Side-chain swaps in a minibinder against a Bacteroidota ferritin

The target was ferritin from Bacteroidota: MLKKSVEDLLNRQIEREGYSSILYLSMASWAETRGYAGVAEWLYAQAEEEKMHMLKIIRYINKKSGKAIIPSFDRPPAEFEGLKIMFDQVLEHEQYITGSINEIVAETEKEKDYSTNNWLQWFVSEQVEEESSVQAIIDKLDLVGDHNLYMFDRDIMSMRTEKGGE

The starting minibinder had this sequence: MSIDELLAADERELARLRALLERLTENGADPKAIRKTLQQAYRVMARIRRRRRRRRALRAANGGDGNV

Predicted starting complex, target first:
């Protein structure tokens, strides 16, 4: 049985992961309107992964006989100042999510909920990979500069092949 | 070579490729040449990422400071 404090943080994380999904949908839609089809597809794939993260938490709470509560979500921004700035925002958001997950880990340690701590390690590892992947994109955007963005856009989906993307 | 020496060599190669990319872009070079240079730079960048991750893991295994 989940302690109330752990259950509350897991329910908060449902909102965090769900918001991540709709944030990346908003960014993908913006990328389409700017002609960045490859970036849009990358972000659509990210949105699906964040939805999977949200569902993974919902199912875990139910498995532990807790009450999963599906929240409302704030509307994400619809406009972005440019491709590089947008990916800086993606990194900042992923770092925020990492912090949220680390708070839950700390609470499971305090409450001696080792099974939830162990289950959370999947998310801990996933965030390392998420931040690394976004940083790699940012580094490539810094390299390509404004003159070669279409070559970057064409190549970005190959950066997901290792994760089983389309 | 040590992992620090390998990373130093990688950084030098990336700097060379960045300079070449700048020259090709400024000179209006053939898009094929620009793309080839970008792909070479992407490979070096990926190698740097893997080696930094490995160095971090080695330093964690040796008590956090990693004097290797």
């Amino acid at each position: 049985m989940l302690k109330k404090s752990v259950e509350d943080l897991l329910n908060r994380q449902i909102e965090r992961e769900g918001y991540s999904s709709i944030l990346y949908l908003s960014m993908a839609s913006w990328a389409e309107t700017r002609g960045y089809a490859g970036v849009a597809e990358w972000l659509y794939a990210q949105a699906e992964e964040e939805k999977m993260h949200m569902l993974k938490i919902i199912r875990y709470i139910n498995k532990k006989s807790g009450k999963a509560i599906i929240p409302s979500f704030d509307r994400p921004p619809a406009e972005f100042e440019g491709l590089k700035i947008m990916f800086d925002q993606v990194l900042e958001h992923e770092q925020y999510i990492t912090g949220s997950i680390n708070e839950i880990v700390a609470e499971t340690e305090k409450e001696k909920d080792y099974s939830t701590n162990n289950w959370l390690q999947w998310f801990v590892s996933e965030q390392v990979e998420e931040e690394s992947s976004v940083q790699a994109i940012i580094d490539k955007l810094d390299l390509v500069g404004d003159h070669n963005l279409y070559m970057f856009d064409r190549d970005i989906m190959s950066m997901r092949t290792e994760k089983g993307g389309e | 070579m040590s992992i620090d020496e390998l990373l130093a060599a990688d950084e030098r190669e990336l700097a060379r490729l960045r300079a070449l990319l700048e020259r090709l872009t400024e000179n209006g070079a053939d898009p094929k040449a620009i793309r080839k240079t970008l792909q070479q730079a992407y490979r070096v960048m990926a190698r740097i990422r893997r080696r930094r991750r490995r160095r971090r893991a080695l330093r964690a295994a040796n008590g956090g400071d990693g004097n290797v």

All structures and outcomes here were computed, with each verdict resting on the score of a predicted interface and none on an experiment.

The first mutant combined L21I, L38H and Y42D. In the starting binder, Leu21 on helix 1 lay against target Leu143, while on helix 2 Leu38 touched target Leu143, Val144 and Met151, and Tyr42 touched target Lys140, Leu143 and Val144. Predicted binding was much weaker, and no reliable pose emerged. Polar groups may have been costly on this hydrophobic patch, although no single swap could be blamed.

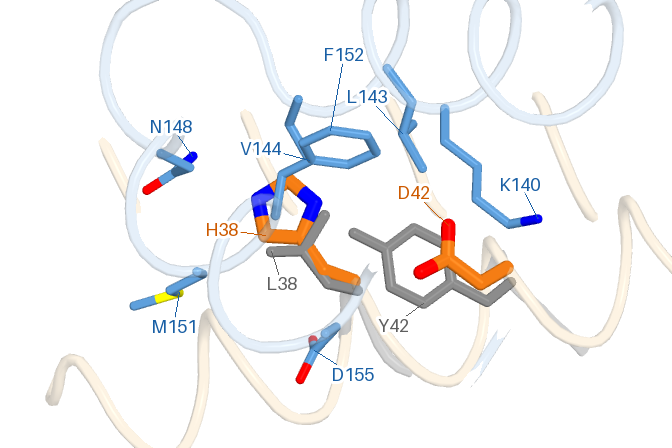
Y42D and L38H are overlaid on the earlier pose near target Lys140, Leu143, Val144 and Met151, with old side chains gray, new ones orange and target residues blue. Each close-up shows one of several predicted models, with close polar atoms joined by dashes; the description keeps to bonds found in a majority of the models.

The next mutant carried R18A, R35A and L38W. Binder Arg18, on helix 1, had shared target Leu143 with Leu38, and Arg35 had formed a salt bridge with target Asp155 beside Arg154. The set was predicted to be very damaging. The binder could not be placed with confidence, but a lost ion pair and crowding by tryptophan were plausible causes.

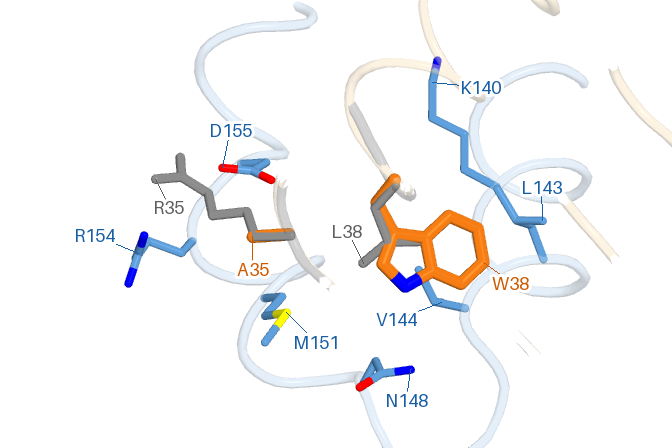
L38W and R35A are superimposed on the earlier pose beside target Val144, Met151, Arg154 and Asp155.

T25Y, L38S and Y42Q changed binder Thr25, which rested on target His147 in a loop, and the two residues covering target Val144. Predicted binding was about the same, so the starting design remained the current lead. The binder shifted: Ser38 and Gln42 only grazed the target and the bridge to target Asp155 was lost, but Tyr25 met target Val144, Asn148 and Met151, and Arg18 paired with target Asp142. The new contacts perhaps offset the losses.

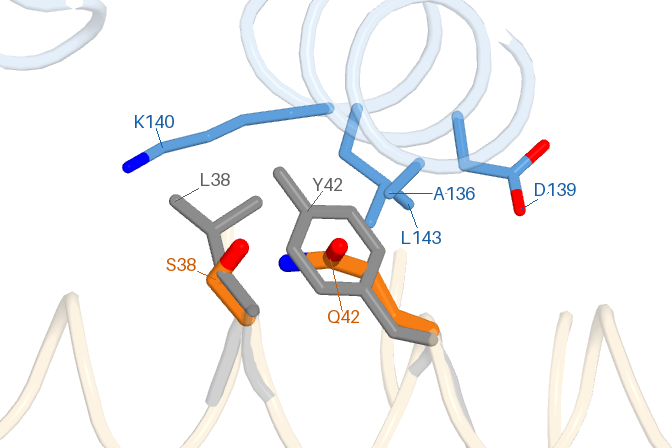
Y42Q and L38S appear near target Ala136, Asp139, Lys140 and Leu143, with the old binder laid onto the new pose.

Y42E, R49Y and R53H all fell on helix 2. Beyond binder Tyr42 and its hydrophobic partners, Arg49 had hydrogen-bonded to target Ser132 and touched Ala136, while Arg53 had brushed target Glu129 and Ser132. The mutant was far inferior by the score and had no dependable pose. Like the first mutant, it put a carboxylate at position 42, which may have been harder to accommodate than neutral glutamine.

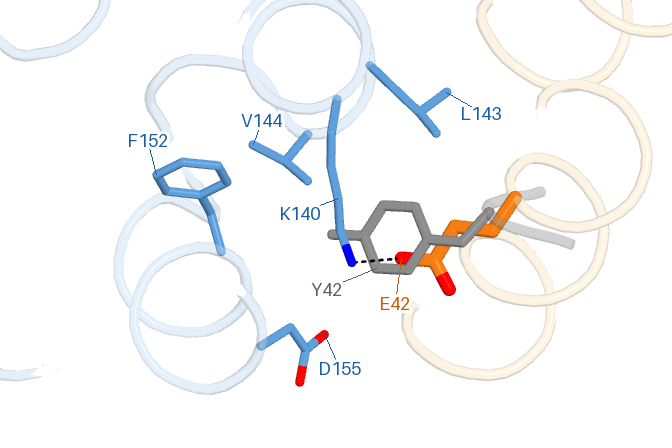
Y42E is shown with target Lys140, Leu143, Val144, Phe152 and Asp155.

R18M, I34F and M45N replaced binder residues touching, respectively, target Leu143, Met151, and the Asp139 and Lys140 pair. The modelled interaction got weaker. With the geometry uncertain, one possibility was that short, polar asparagine could not reproduce methionine's packing.

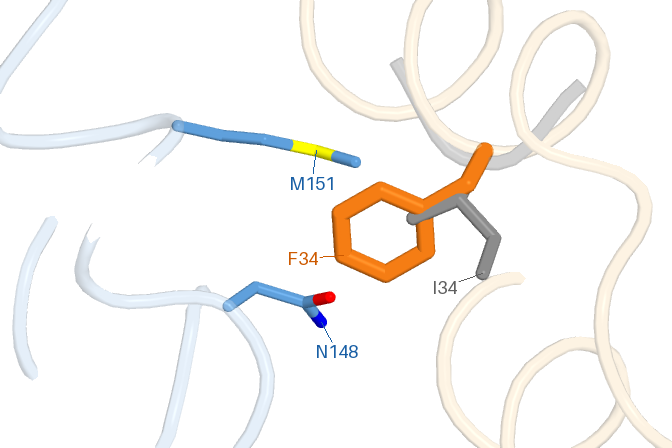
I34F is overlaid on the earlier pose next to target Asn148 and Met151.

Another mutant joined I34F to R35K and Q39K. Binder Ile34 had leaned on target Met151, and both Arg35 and Gln39 had engaged target Asp155, the glutamine through a hydrogen bond. Predicted binding was far weaker, with no trustworthy pose. An extra positive charge near target Arg154, or the larger ring at binder position 34, might have contributed.

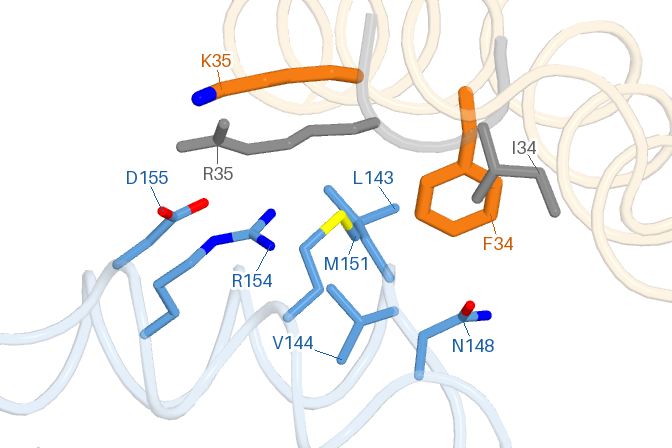
R35K and I34F are drawn with target Met151, Arg154 and Asp155.

I34L, L38N and A41L altered both binder residues that packed against target Met151, along with Ala41, which scarcely reached target Leu143. The combination was predicted to be very harmful. No convincing complex was obtained, but asparagine may have matched the nonpolar surface poorly, and leucine may have been too large for position 41.

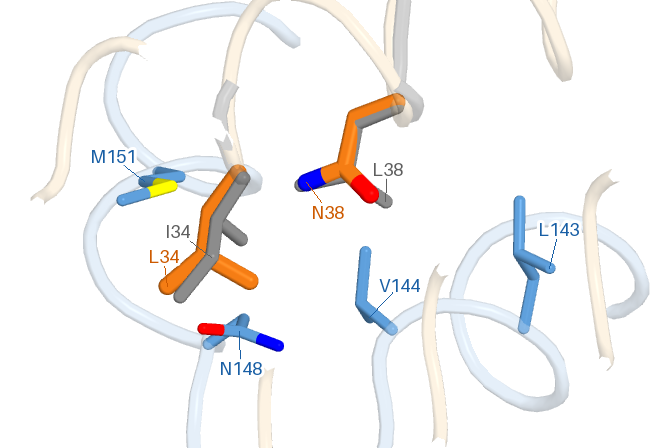
L38N and I34L are placed on the earlier pose by target Leu143, Val144, Asn148 and Met151.

M45I was tested alone, at a binder methionine lying along target Asp139 and Lys140. It was inferior by the score, and its pose was uncertain. In this background, a stiffer, branched side chain apparently fitted less readily than a flexible one.

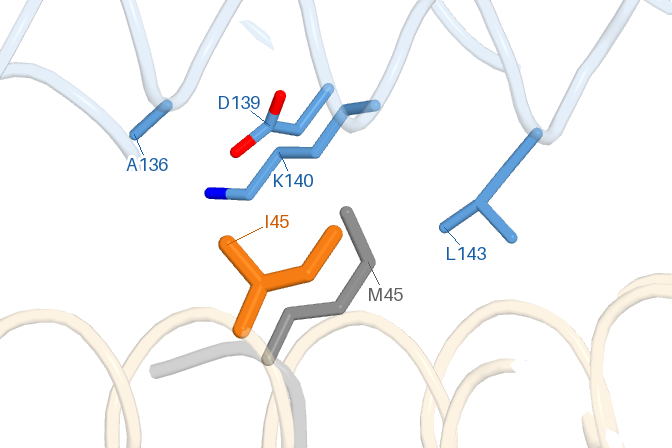
M45I is shown beside target Ala136, Asp139, Lys140 and Leu143.

R18S, P31R and Q39N involved binder Arg18 on target Leu143, Pro31 at the fringe of target Met151, and Gln39 with its bond to target Asp155. Together they were predicted to be harmless, and the current lead stayed. Ser18 and Asn39 largely lost contact, but Arg31 settled on target Met151, Ala41 on target Leu143, and Tyr42 hydrogen-bonded to target Asp155. These gains may have compensated.

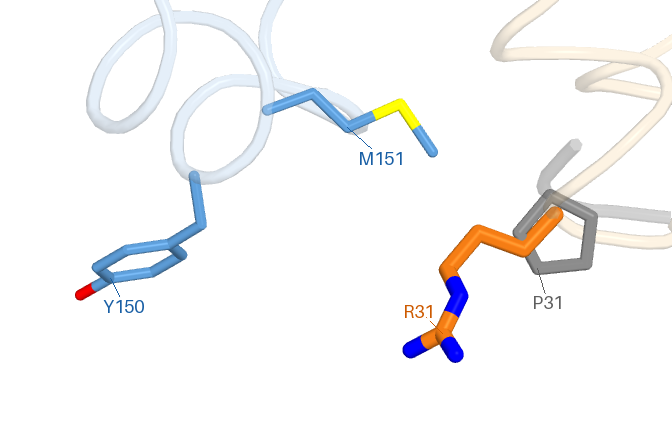
P31R appears with target Tyr150 and Met151.

The single swap L38M replaced the binder leucine touching target Leu143, Val144 and Met151. Predicted binding was stronger, and this mutant became the current lead. Met38 kept target Val144 and Met151 and added Asn148 and Phe152, while binder Ala41 closed onto target Leu143. The longer, unbranched side chain probably reached further into the patch while remaining nonpolar.

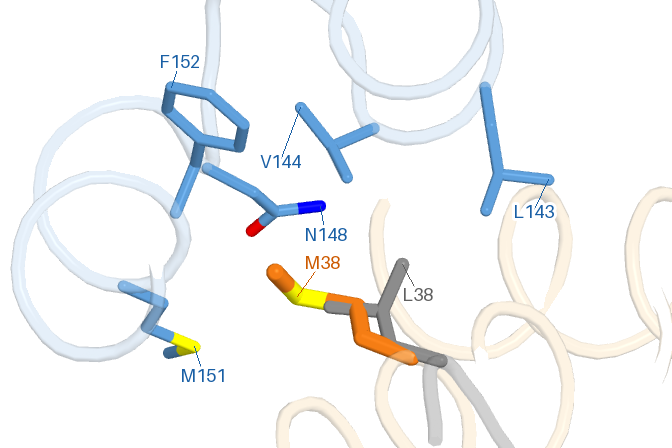
L38M is drawn among target Leu143, Val144, Asn148, Met151 and Phe152.

On that background, A41E changed the binder alanine now resting on target Leu143. The modelled interaction got much weaker. There was no reliable pose to inspect, but a larger, charged side chain likely suited this close hydrophobic contact poorly.

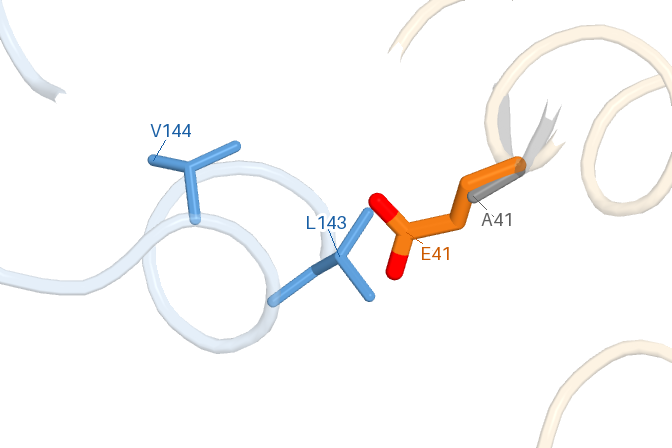
A41E is superimposed on the earlier pose near target Leu143 and Val144.

A41G, A46D and R49K came next. Binder Ala41 touched target Leu143, Ala46 skimmed target Glu162, and Arg49 now lay on target Ala136 and paired with Glu162, close to the like charge of Lys140. The trio was predicted to be advantageous and was carried forward with L38M. Binder Asp46 formed a salt bridge with target Lys140, despite nearby Glu162, and Lys49 hydrogen-bonded to target Ser132. Gly41 nearly withdrew from target Leu143 as Met45 reached it. Better charge pairing was a likely contributor, though the swaps were not separated.

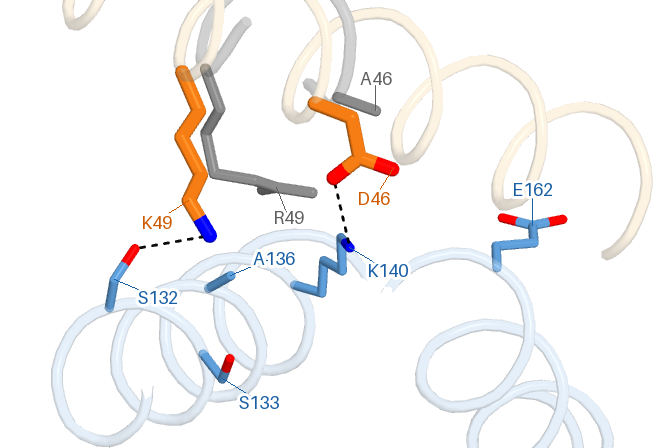
R49K and A46D are shown with target Ser132, Ala136, Lys140 and Glu162.

Q39Y, Y42M and D46N replaced the binder's polar partners for target Asp155 and Lys140, plus Tyr42, which by now spanned target Lys140, Leu143, Val144, Asp155 and Met159. This mutant was far inferior to the current lead by the score and could not be positioned reliably. Losing the broad ring, the salt bridge or both could have accounted for it.

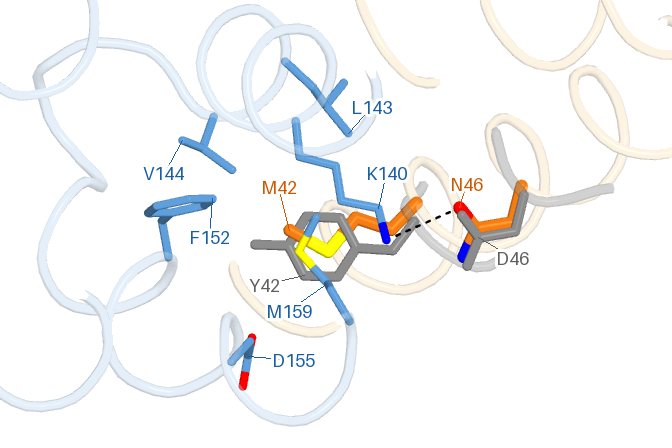
Y42M and D46N appear near target Lys140, Leu143, Val144, Asp155 and Met159.

L21F exchanged only the helix 1 leucine that lay on target Leu143. Predicted binding was much weaker. Phe21 contacted target Val144 and Asn148 instead, and binder Met38 lost target Phe152. The ring seemed to intrude on the methionine's space, suggesting that shape mattered as well as hydrophobicity.

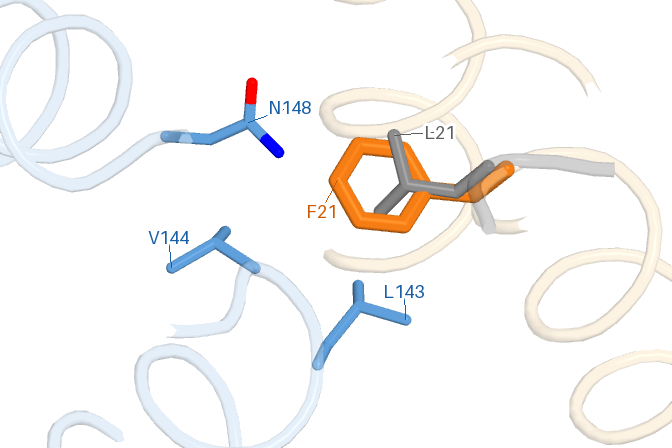
L21F is drawn beside target Leu143, Val144 and Asn148.

T25M, R35H and D46Q affected three polar sites. Binder Thr25 touched target His147 and hydrogen-bonded to Asn148, while Arg35 and Asp46 paired with target Asp155 and Lys140. The swaps were predicted to be severely damaging. The pose was unresolved, but removing the charges behind two salt bridges offered a reasonable explanation.

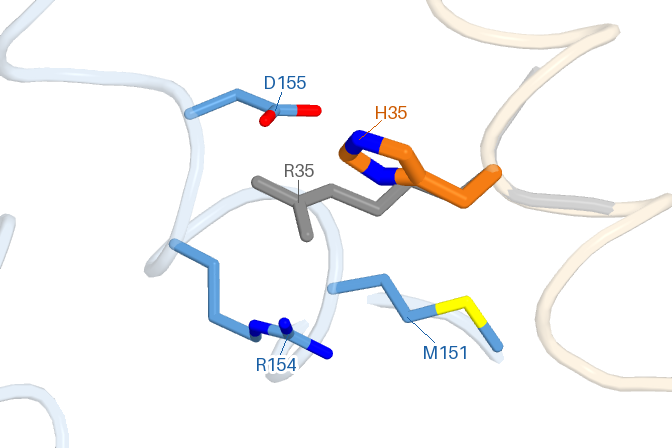
R35H is overlaid on the earlier pose with target Met151, Arg154 and Asp155.

D46K reversed the charge of the binder aspartate that paired with target Lys140 near Glu162. The modelled interaction got far weaker. Lys46 made only glancing contact with target Glu162, and the salt bridge was gone. This isolated swap suggested that complementing target Lys140 mattered more at position 46 than complementing Glu162.

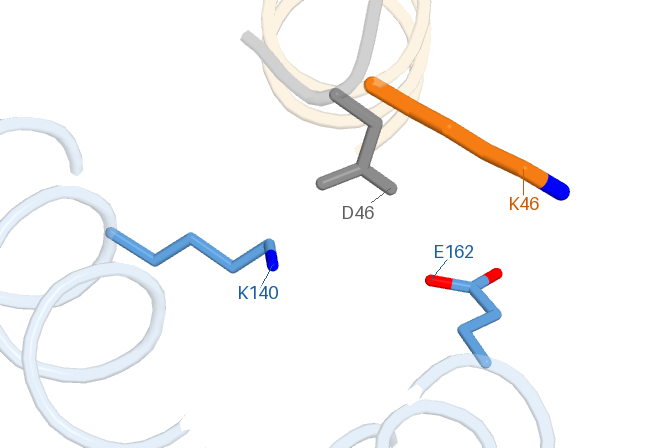
D46K is shown with target Lys140 and Glu162.

R18K, L21I and M45I changed three binder residues that all touched target Leu143, with Met45 also lying along target Asp139 and Lys140. The mutant was superior by the score and became the current lead. All three kept Leu143, while Lys18 gained a salt bridge with target Asp142, Ile21 added target Val144, and Ile45 added target Ala136. Binder Tyr42 also reached target Phe152 and hydrogen-bonded to Asp155, although Lys49 traded its bond to target Ser132 for simple contact. Because M45I alone had been predicted to be harmful in the starting design, either its surroundings now suited it or its companions outweighed its cost.

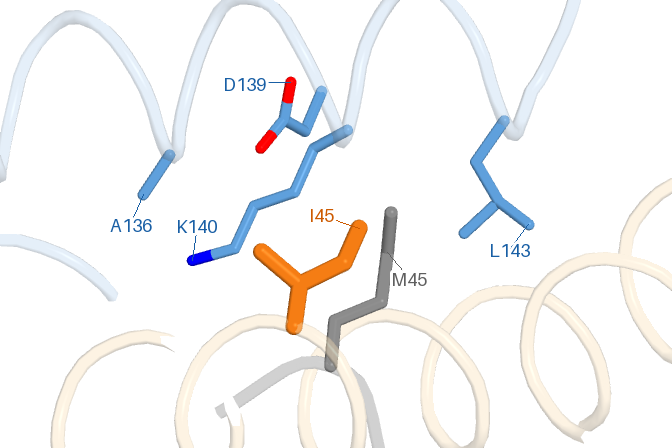
M45I is drawn against target Ala136, Asp139, Lys140 and Leu143.

That mutant was the best design overall, with a confidently modelled interface and much stronger predicted binding than the start. It carried R18K, L21I, L38M, A41G, M45I, A46D and R49K: MSIDELLAADERELARLKALIERLTENGADPKAIRKTMQQGYRVIDRIKRRRRRRRALRAANGGDGNV

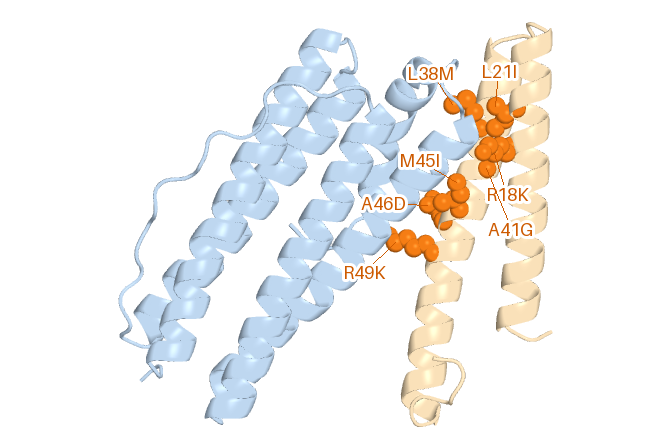
The whole final complex shows the target in pale blue and the binder in pale orange, with side chains that differ from the start as orange spheres.

The predictions favored a closely fitted, largely nonpolar cover over target Leu143, Val144, Met151 and Phe152. Methionine at binder position 38 was the one gain traced to a single swap. Around it, the best design used tyrosine at 42, aliphatic side chains at 21, 34 and 45, and a very small residue at 41. At the rim, the predictions favored complementary charges: binder Asp46 with target Lys140, supported most directly, then binder Arg35, Lys18 and Arg53 with target Asp155, Asp142 and Glu129. Binder Thr25, Gln39 and Lys49 added hydrogen bonds to target Asn148, Asp155 and Ser133.

The clearest things to avoid, by these predictions, were phenylalanine at binder position 21, glutamate at 41 and lysine at 46. Acids at 42, replacements for Arg35, and histidine, asparagine or tryptophan at 38 also accompanied much weaker predicted binding, but only alongside other swaps. Polar replacements at both 38 and 42 were tolerated only in a shifted pose that included Tyr25.